# Mutating a minibinder against organic hydroperoxide resistance protein

The target is the organic hydroperoxide resistance protein from Opitutaceae.

Target sequence: MRVWCGGAGASPGLIHLIHRKYMSTSLPPIAETISQGGRAGSVETSEEGFNLHFKAPSEKNPQGLTPEHLFGAAWAACFNGAVKYIAKESGHADEGITVTARVQLHPNGPQPFSVELLVSIPDLDEHKAQHVVNKAHAMCAYSKATKGNVSVKITLD

Starting binder: GRRRTFAYNAKSDKLFELVKENADDEESAVAIFREIYADDEDEEEYEDNLDWFLDYLEVYLELA

In silico complex, binder last:
Amino acid sequence: MRVWCGGAGASPGLIHLIHRKYMSTSLPPIAETISQGGRAGSVETSEEGFNLHFKAPSEKNPQGLTPEHLFGAAWAACFNGAVKYIAKESGHADEGITVTARVQLHPNGPQPFSVELLVSIPDLDEHKAQHVVNKAHAMCAYSKATKGNVSVKITLD
Amino acid sequence: GRRRTFAYNAKSDKLFELVKENADDEESAVAIFREIYADDEDEEEYEDNLDWFLDYLEVYLELA
């Protein structure tokens, strides 16, 4: 559907075809993780992978190690992959690209938390980097999954 | 200067919804943007947001 006009050019047949594309066979779950002990406990993969113990925030380690770190890491990794893919598709080197996720809780707010993604794309001019990041945002599953419920601020670094 | 940044939130969601329903060219899309983002505090931030918005619209056209 084109951005410039709602409903223009859409026909009953087109809507049917779009529906058919998204009704393909589902894939089995590809990731399983196990939590024990909540925020004071651990998470591990059910198969070989990782076993990670959370740490409460403290004076020495103000951020601690929390479920929010995992949420941020997952989004940053997914977004990084989208950025790398689009950069490579555009003929730009995909080495050295980093995405830093900052997650903030809002216990009393209308949304549960907000995220900032700081994206660094070495040796790409600012306008092209902005274009790459906009395409990445349109593709990223975490951006789609959180729409309407989590603010995400994307910053070129 | 500031780092280039854009927030995807309830405000931008409203903008994109209104543009999809009511805009038929770039000029009309900008008019809607101006209305939604009229409360931006400085002109430089406003112009950065507008540039980001127009690039995002271009991305949709490429994907369509």

Every structure and outcome here comes from a computer prediction, not from an experiment.

## 1. What happens when binder Glu43 goes to Pro?

Predicted binding is essentially unchanged. Neither side chain makes steady contact with the target from this loop, which probably explains the tolerance. The starting design remains the current lead.

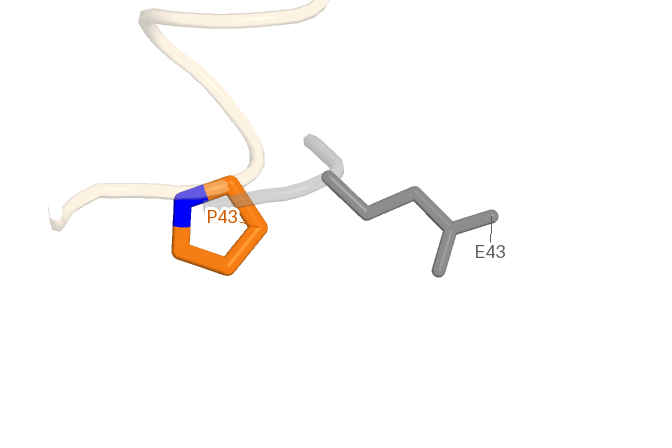
Glu43 to Pro, with the old side chain gray, the new one orange, and no target residue (blue in other close-ups) near enough to draw. In every panel, a dashed line is a polar contact in that particular model; the text follows the consensus of the predictions, so the two can differ.

## 2. What about Tyr8 to Leu with Tyr56 to Phe?

The variant ranks lower and is dropped. Tyr8, on the binder's strand, hydrogen-bonds to the target's Asn134 and packs against His137, Val152 and Ile154. Tyr56, in the binder's third helix, rests on target Asn134 and His137. The variant cannot be placed reliably, and neither mutation can be singled out.

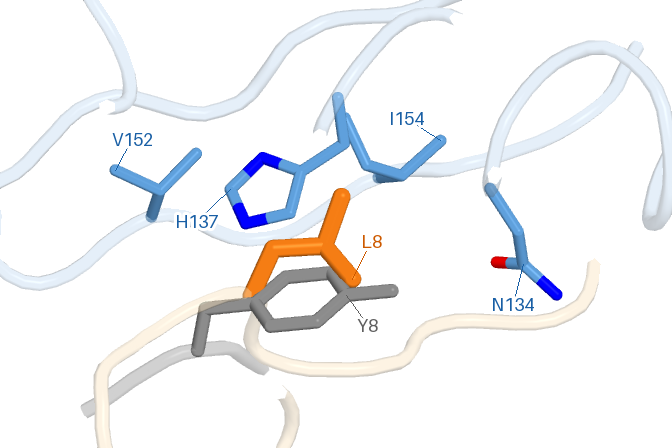
Tyr8 to Leu beside target Asn134, His137, Val152 and Ile154.

## 3. Does Asp25 to Leu matter?

Predicted binding improves, and this becomes the current lead. Neither residue steadily touches the target from the second helix. Binder Tyr56 gains packing on the target's Ala138, but the contacts do not explain how.

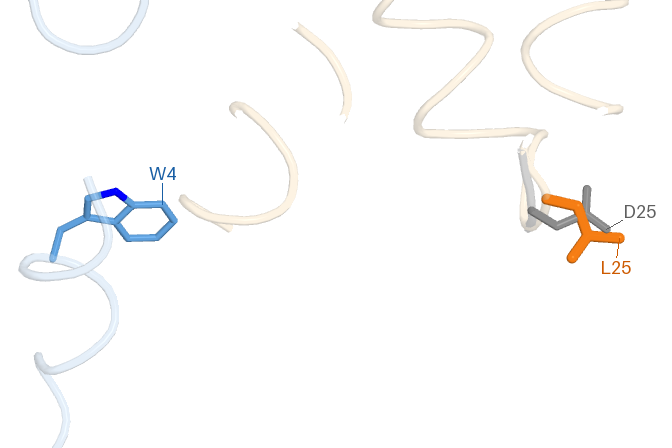
Asp25 to Leu, with target Trp4.

## 4. How does Thr5 to Ile fare?

The modelled interaction gets much weaker, so Thr5 stays. From the strand, it packs on the target's Lys153 and Thr155 and hydrogen-bonds to Thr155 and the Ile154 backbone. Isoleucine is similarly branched but lacks the hydroxyl, which may be why no dependable pose emerges.

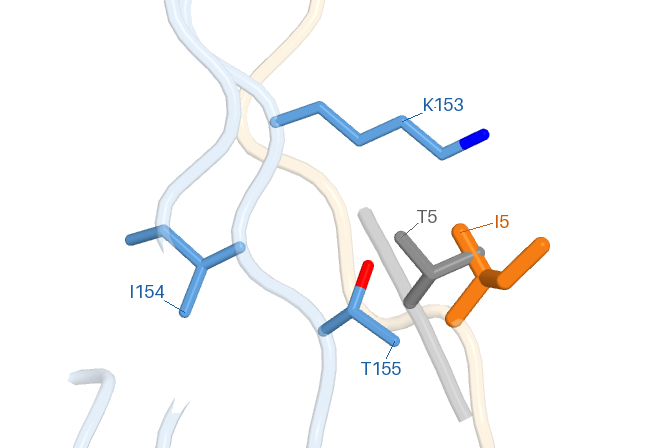
Thr5 to Ile beside target Lys153, Ile154 and Thr155.

## 5. What follows from Asn9 to Asp with Trp52 to Phe?

By the model, this variant is far less likely to bind, and it is dropped. Asn9, in a loop, only grazes the target's Ser151. Trp52, in the third helix, covers target Gln130, Val133, Asn134, Ile154 and Leu156 and hydrogen-bonds to Asn134. Shrinking that ring is the likelier cause, but the variant's pose is uncertain and the mutations came together.

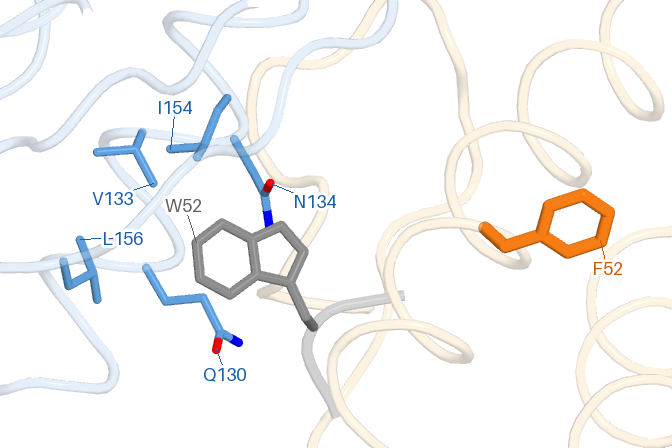
Trp52 to Phe, laid onto the earlier pose, with target Gln130, Val133, Asn134, Ile154 and Leu156.

## 6. And Tyr8 to Phe with Ala10 to Pro?

Predicted binding improves greatly, and both mutations enter the current lead. Phe8 gives up the hydrogen bond to the target's Asn134 but keeps its packing on His137 and Ile154 and its backbone bond to Val152. In the first helix, where Ala10 made no steady contact, Pro10 meets target Gln111, Gly148 and Asn149.

Binder Asp13 trades its salt bridge with target Lys147 for packing on Lys147 and Gly148 and a hydrogen bond to the Gly148 backbone, while binder Ala7 loses its packing on target Lys153. Rigid proline may seat the helix against the target's loop, though the credit belongs to the pair.

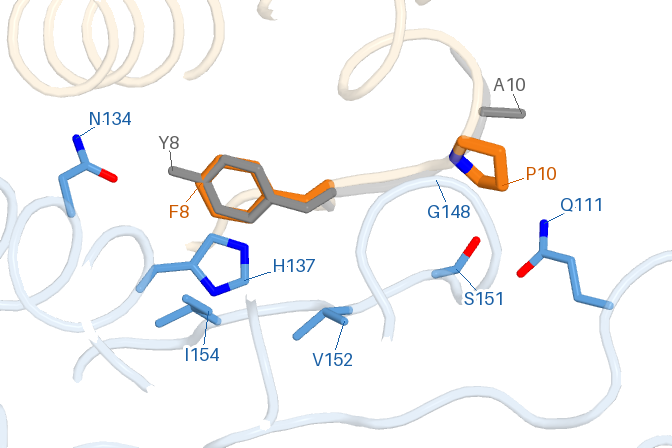
Tyr8 to Phe and Ala10 to Pro, with target Gln111, Asn134, His137, Gly148, Ser151, Val152 and Ile154.

## 7. What does Asp13 to Glu do?

It ranks far lower and is not kept. Glu13 still touches the target's Lys147 but loses both the packing and the hydrogen bond at Gly148, and binder Pro10 slips off target Asn149. The charge is the same, so the longer side chain probably overshoots the backbone.

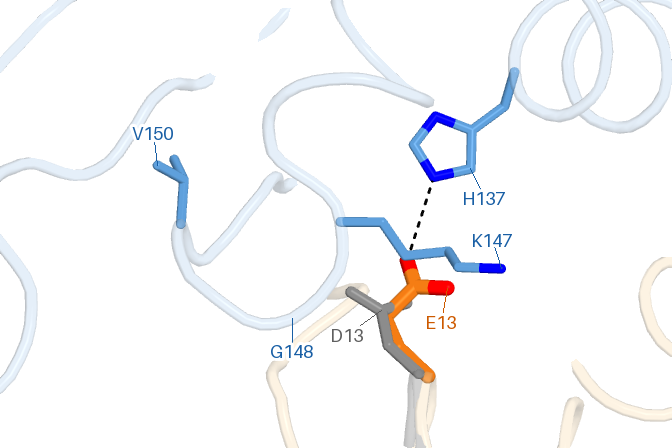
Asp13 to Glu beside target His137, Lys147, Gly148 and Val150.

## 8. What comes of Trp52 to Ile?

Predicted binding drops sharply, so Trp52 stays. Ile52 retains packing on the target's Gln130 and a backbone hydrogen bond to Asn134, but loses Val133, Ile154, Leu156 and the side-chain bond to Asn134. Binder Arg4 and Thr5 lose contacts too, suggesting that the broad indole ring helps hold the strand in place.

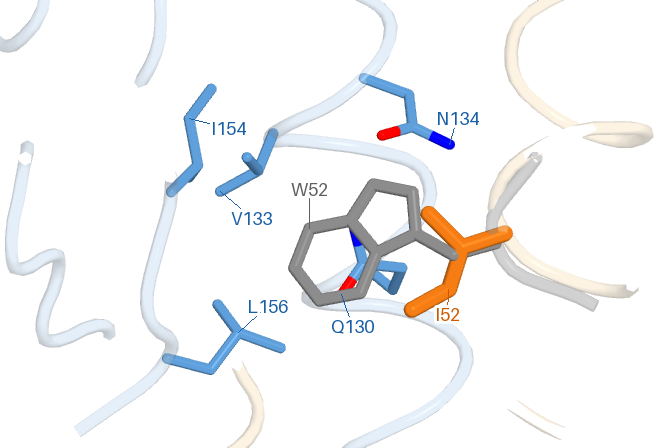
Trp52 to Ile among target Gln130, Val133, Asn134, Ile154 and Leu156.

## 9. How about Phe6 to Lys with Asp13 to Glu?

The modelled interaction is much weaker, and the pair is discarded. Phe6 pairs its backbone with the target's Ile154, and Asp13 holds target Gly148, but the variant has no trustworthy pose. Glu13 was very costly alone, so the effect of lysine is unknown.

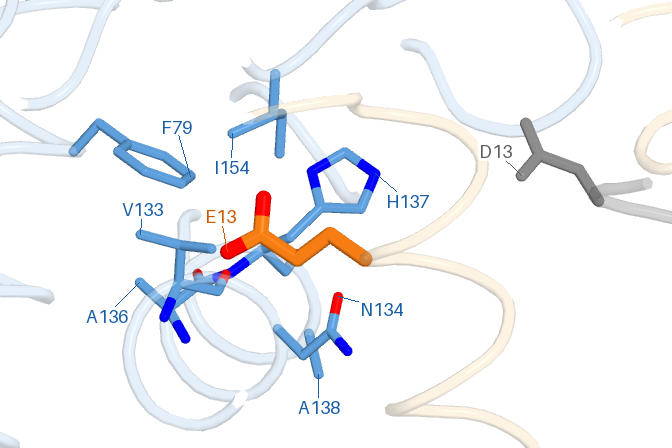
Asp13 to Glu, laid onto the earlier pose, with target Phe79, Val133, Asn134, Ala136, His137, Ala138 and Ile154.

## 10. Where does Asp55 to Gln lead?

The variant ranks far lower, and Asp55 stays. From the third helix, aspartate packs on the target's His131 and hydrogen-bonds to His131 and Asn134. Glutamine is longer and neutral, and the model cannot settle on a pose. A short carboxylate seems to suit these partners.

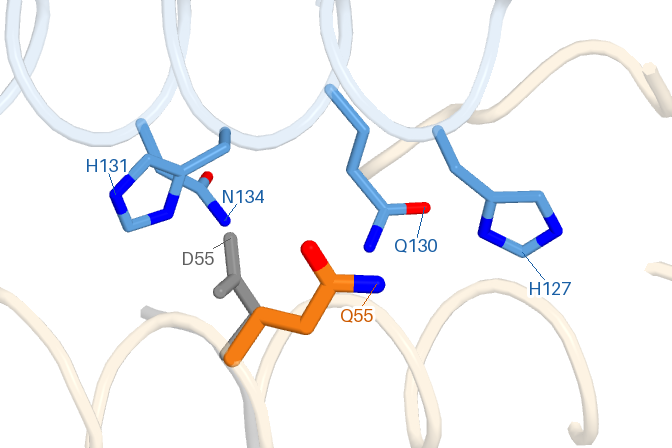
Asp55 to Gln, laid onto the earlier pose, with target His127, Gln130, His131 and Asn134.

## 11. What if Asp55 goes to Leu and Tyr56 to Ala?

Binding becomes far less likely by the model, and neither is kept. Leucine cannot make aspartate's hydrogen bonds, and alanine removes the ring lying on the target's Asn134, His137 and Ala138. Either loss could explain why no reliable pose is found.

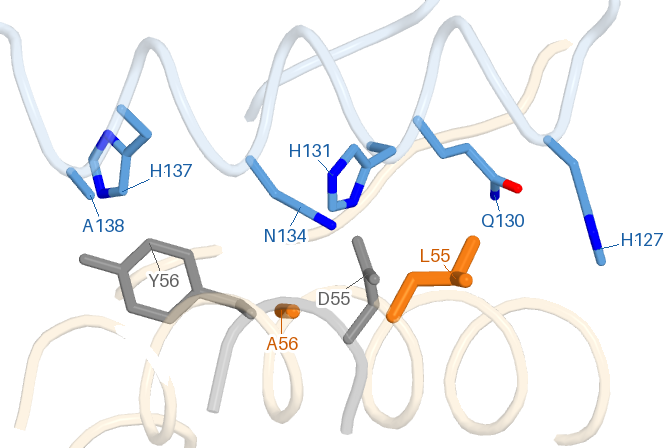
Asp55 to Leu and Tyr56 to Ala, with target His127, Gln130, His131, Asn134, His137 and Ala138.

## 12. What is the effect of Ala7 to Thr?

The modelled interaction gets stronger, and Thr7 joins the current lead. Ala7 only brushes the target's Val152 and Lys153, whereas Thr7 packs against Lys153. Threonine also favors strand geometry, which may help.

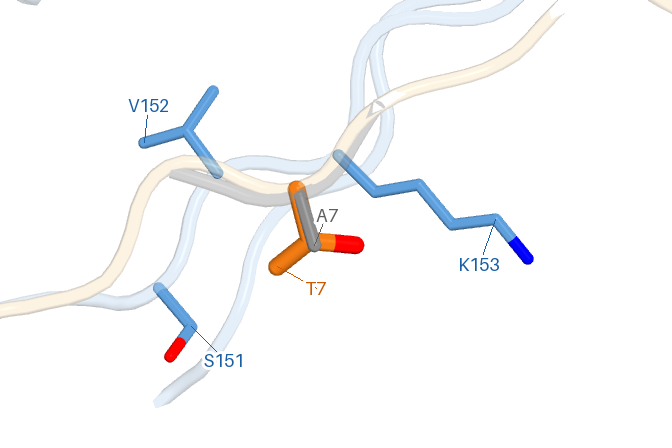
Ala7 to Thr beside target Ser151, Val152 and Lys153.

## 13. How does Phe6 to Trp turn out?

Predicted binding is greatly reduced, so Phe6 stays. Trp6 keeps the backbone bond to the target's Ile154, adds packing on Gln130, Val133, Asn134, Ile154 and Leu156, and hydrogen-bonds to Asn134. But this is the patch used by binder Trp52, which loses its own bonds to Asn134. The rings probably compete, and even new salt bridges elsewhere do not compensate.

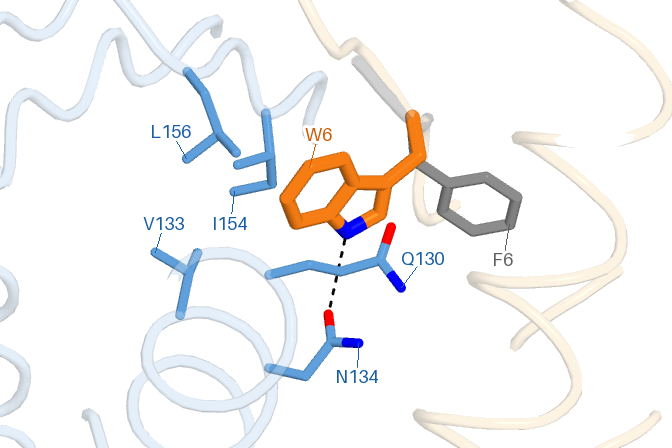
Phe6 to Trp among target Gln130, Val133, Asn134, Ile154 and Leu156.

## 14. What of Phe8 to Tyr with Trp52 to Phe?

This variant ranks far lower and is set aside. It restores a hydroxyl to the ring packed on the target's His137 and Ile154, while shrinking the ring at 52 and removing its hydrogen-bond donor. No convincing pose results. Both variants carrying Phe52 fare badly, which points toward it without isolating it.

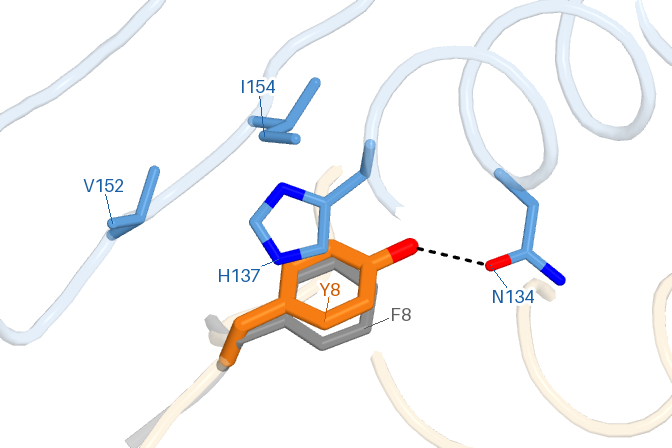
Phe8 to Tyr beside target Asn134, His137, Val152 and Ile154.

## 15. What happens with Asp13 to Leu?

The modelled interaction weakens sharply, and Asp13 stays. Like glutamate, leucine keeps the target's Lys147 but loses Gly148. Binder Pro10 lets go of target Gly148 and Asn149, and binder Tyr60 loses a hydrogen bond to target Lys147. This loop appears to need a short hydrogen-bond acceptor.

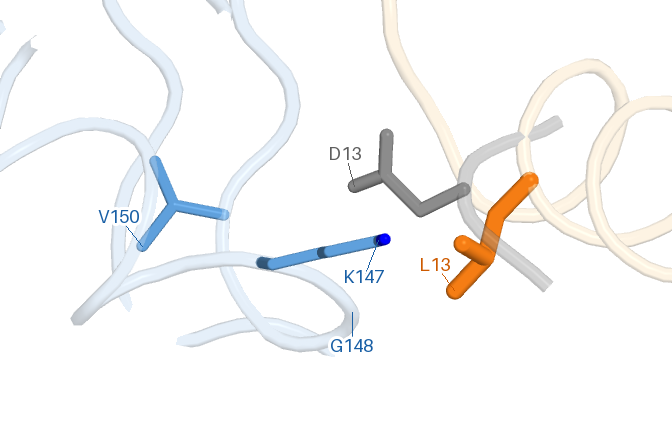
Asp13 to Leu beside target Lys147, Gly148 and Val150.

## 16. How does Trp52 to Leu compare?

Predicted binding falls steeply, and the current lead stands. The model cannot place this variant with confidence. Like isoleucine, leucine is hydrophobic but probably too small to span the target's Val133, Ile154 and Leu156, and its side chain cannot hydrogen-bond to Asn134.

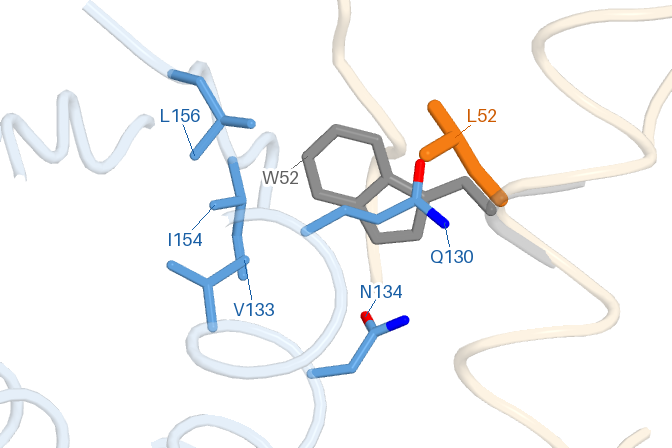
Trp52 to Leu, laid onto the earlier pose, with target Gln130, Val133, Asn134, Ile154 and Leu156.

## What does this target want from a binder?

The best design carries Ala7 to Thr, Tyr8 to Phe, Ala10 to Pro and Asp25 to Leu. It ranks far above the start, with a confidently predicted interface.

Final binder: GRRRTFTFNPKSDKLFELVKENADLEESAVAIFREIYADDEDEEEYEDNLDWFLDYLEVYLELA

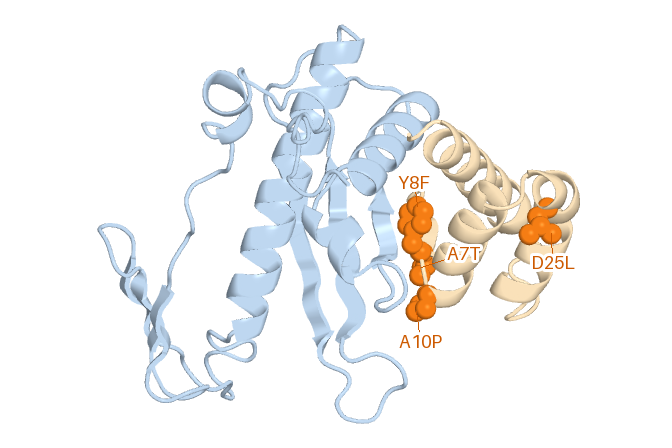
The final complex, with the target pale blue, the binder pale orange and the mutated side chains as orange spheres.

The predictions favor a binder strand that pairs, through the backbone of Arg4, Phe6 and Phe8, with the target's Leu156, Ile154 and Val152. Along it, they favor a hydrogen-bonding threonine at 5 and another threonine at 7 against target Lys153.

Facing the target's helix, they favor tryptophan at 52 for its breadth and its bond to Asn134, and aspartate at 55 for His131 and Asn134. The lead also keeps aromatic rings at 8 and 56 against target His137, though neither was changed alone. At the target's Lys147 to Asn149 loop, the model prefers the short Asp13, alongside Pro10, which arrived together with Phe8. Leu25 helps for unclear reasons.

The predictions argue against shrinking Trp52, crowding it with another tryptophan at 6, removing the hydroxyl at 5, or giving up the short carboxylates at 13 and 55.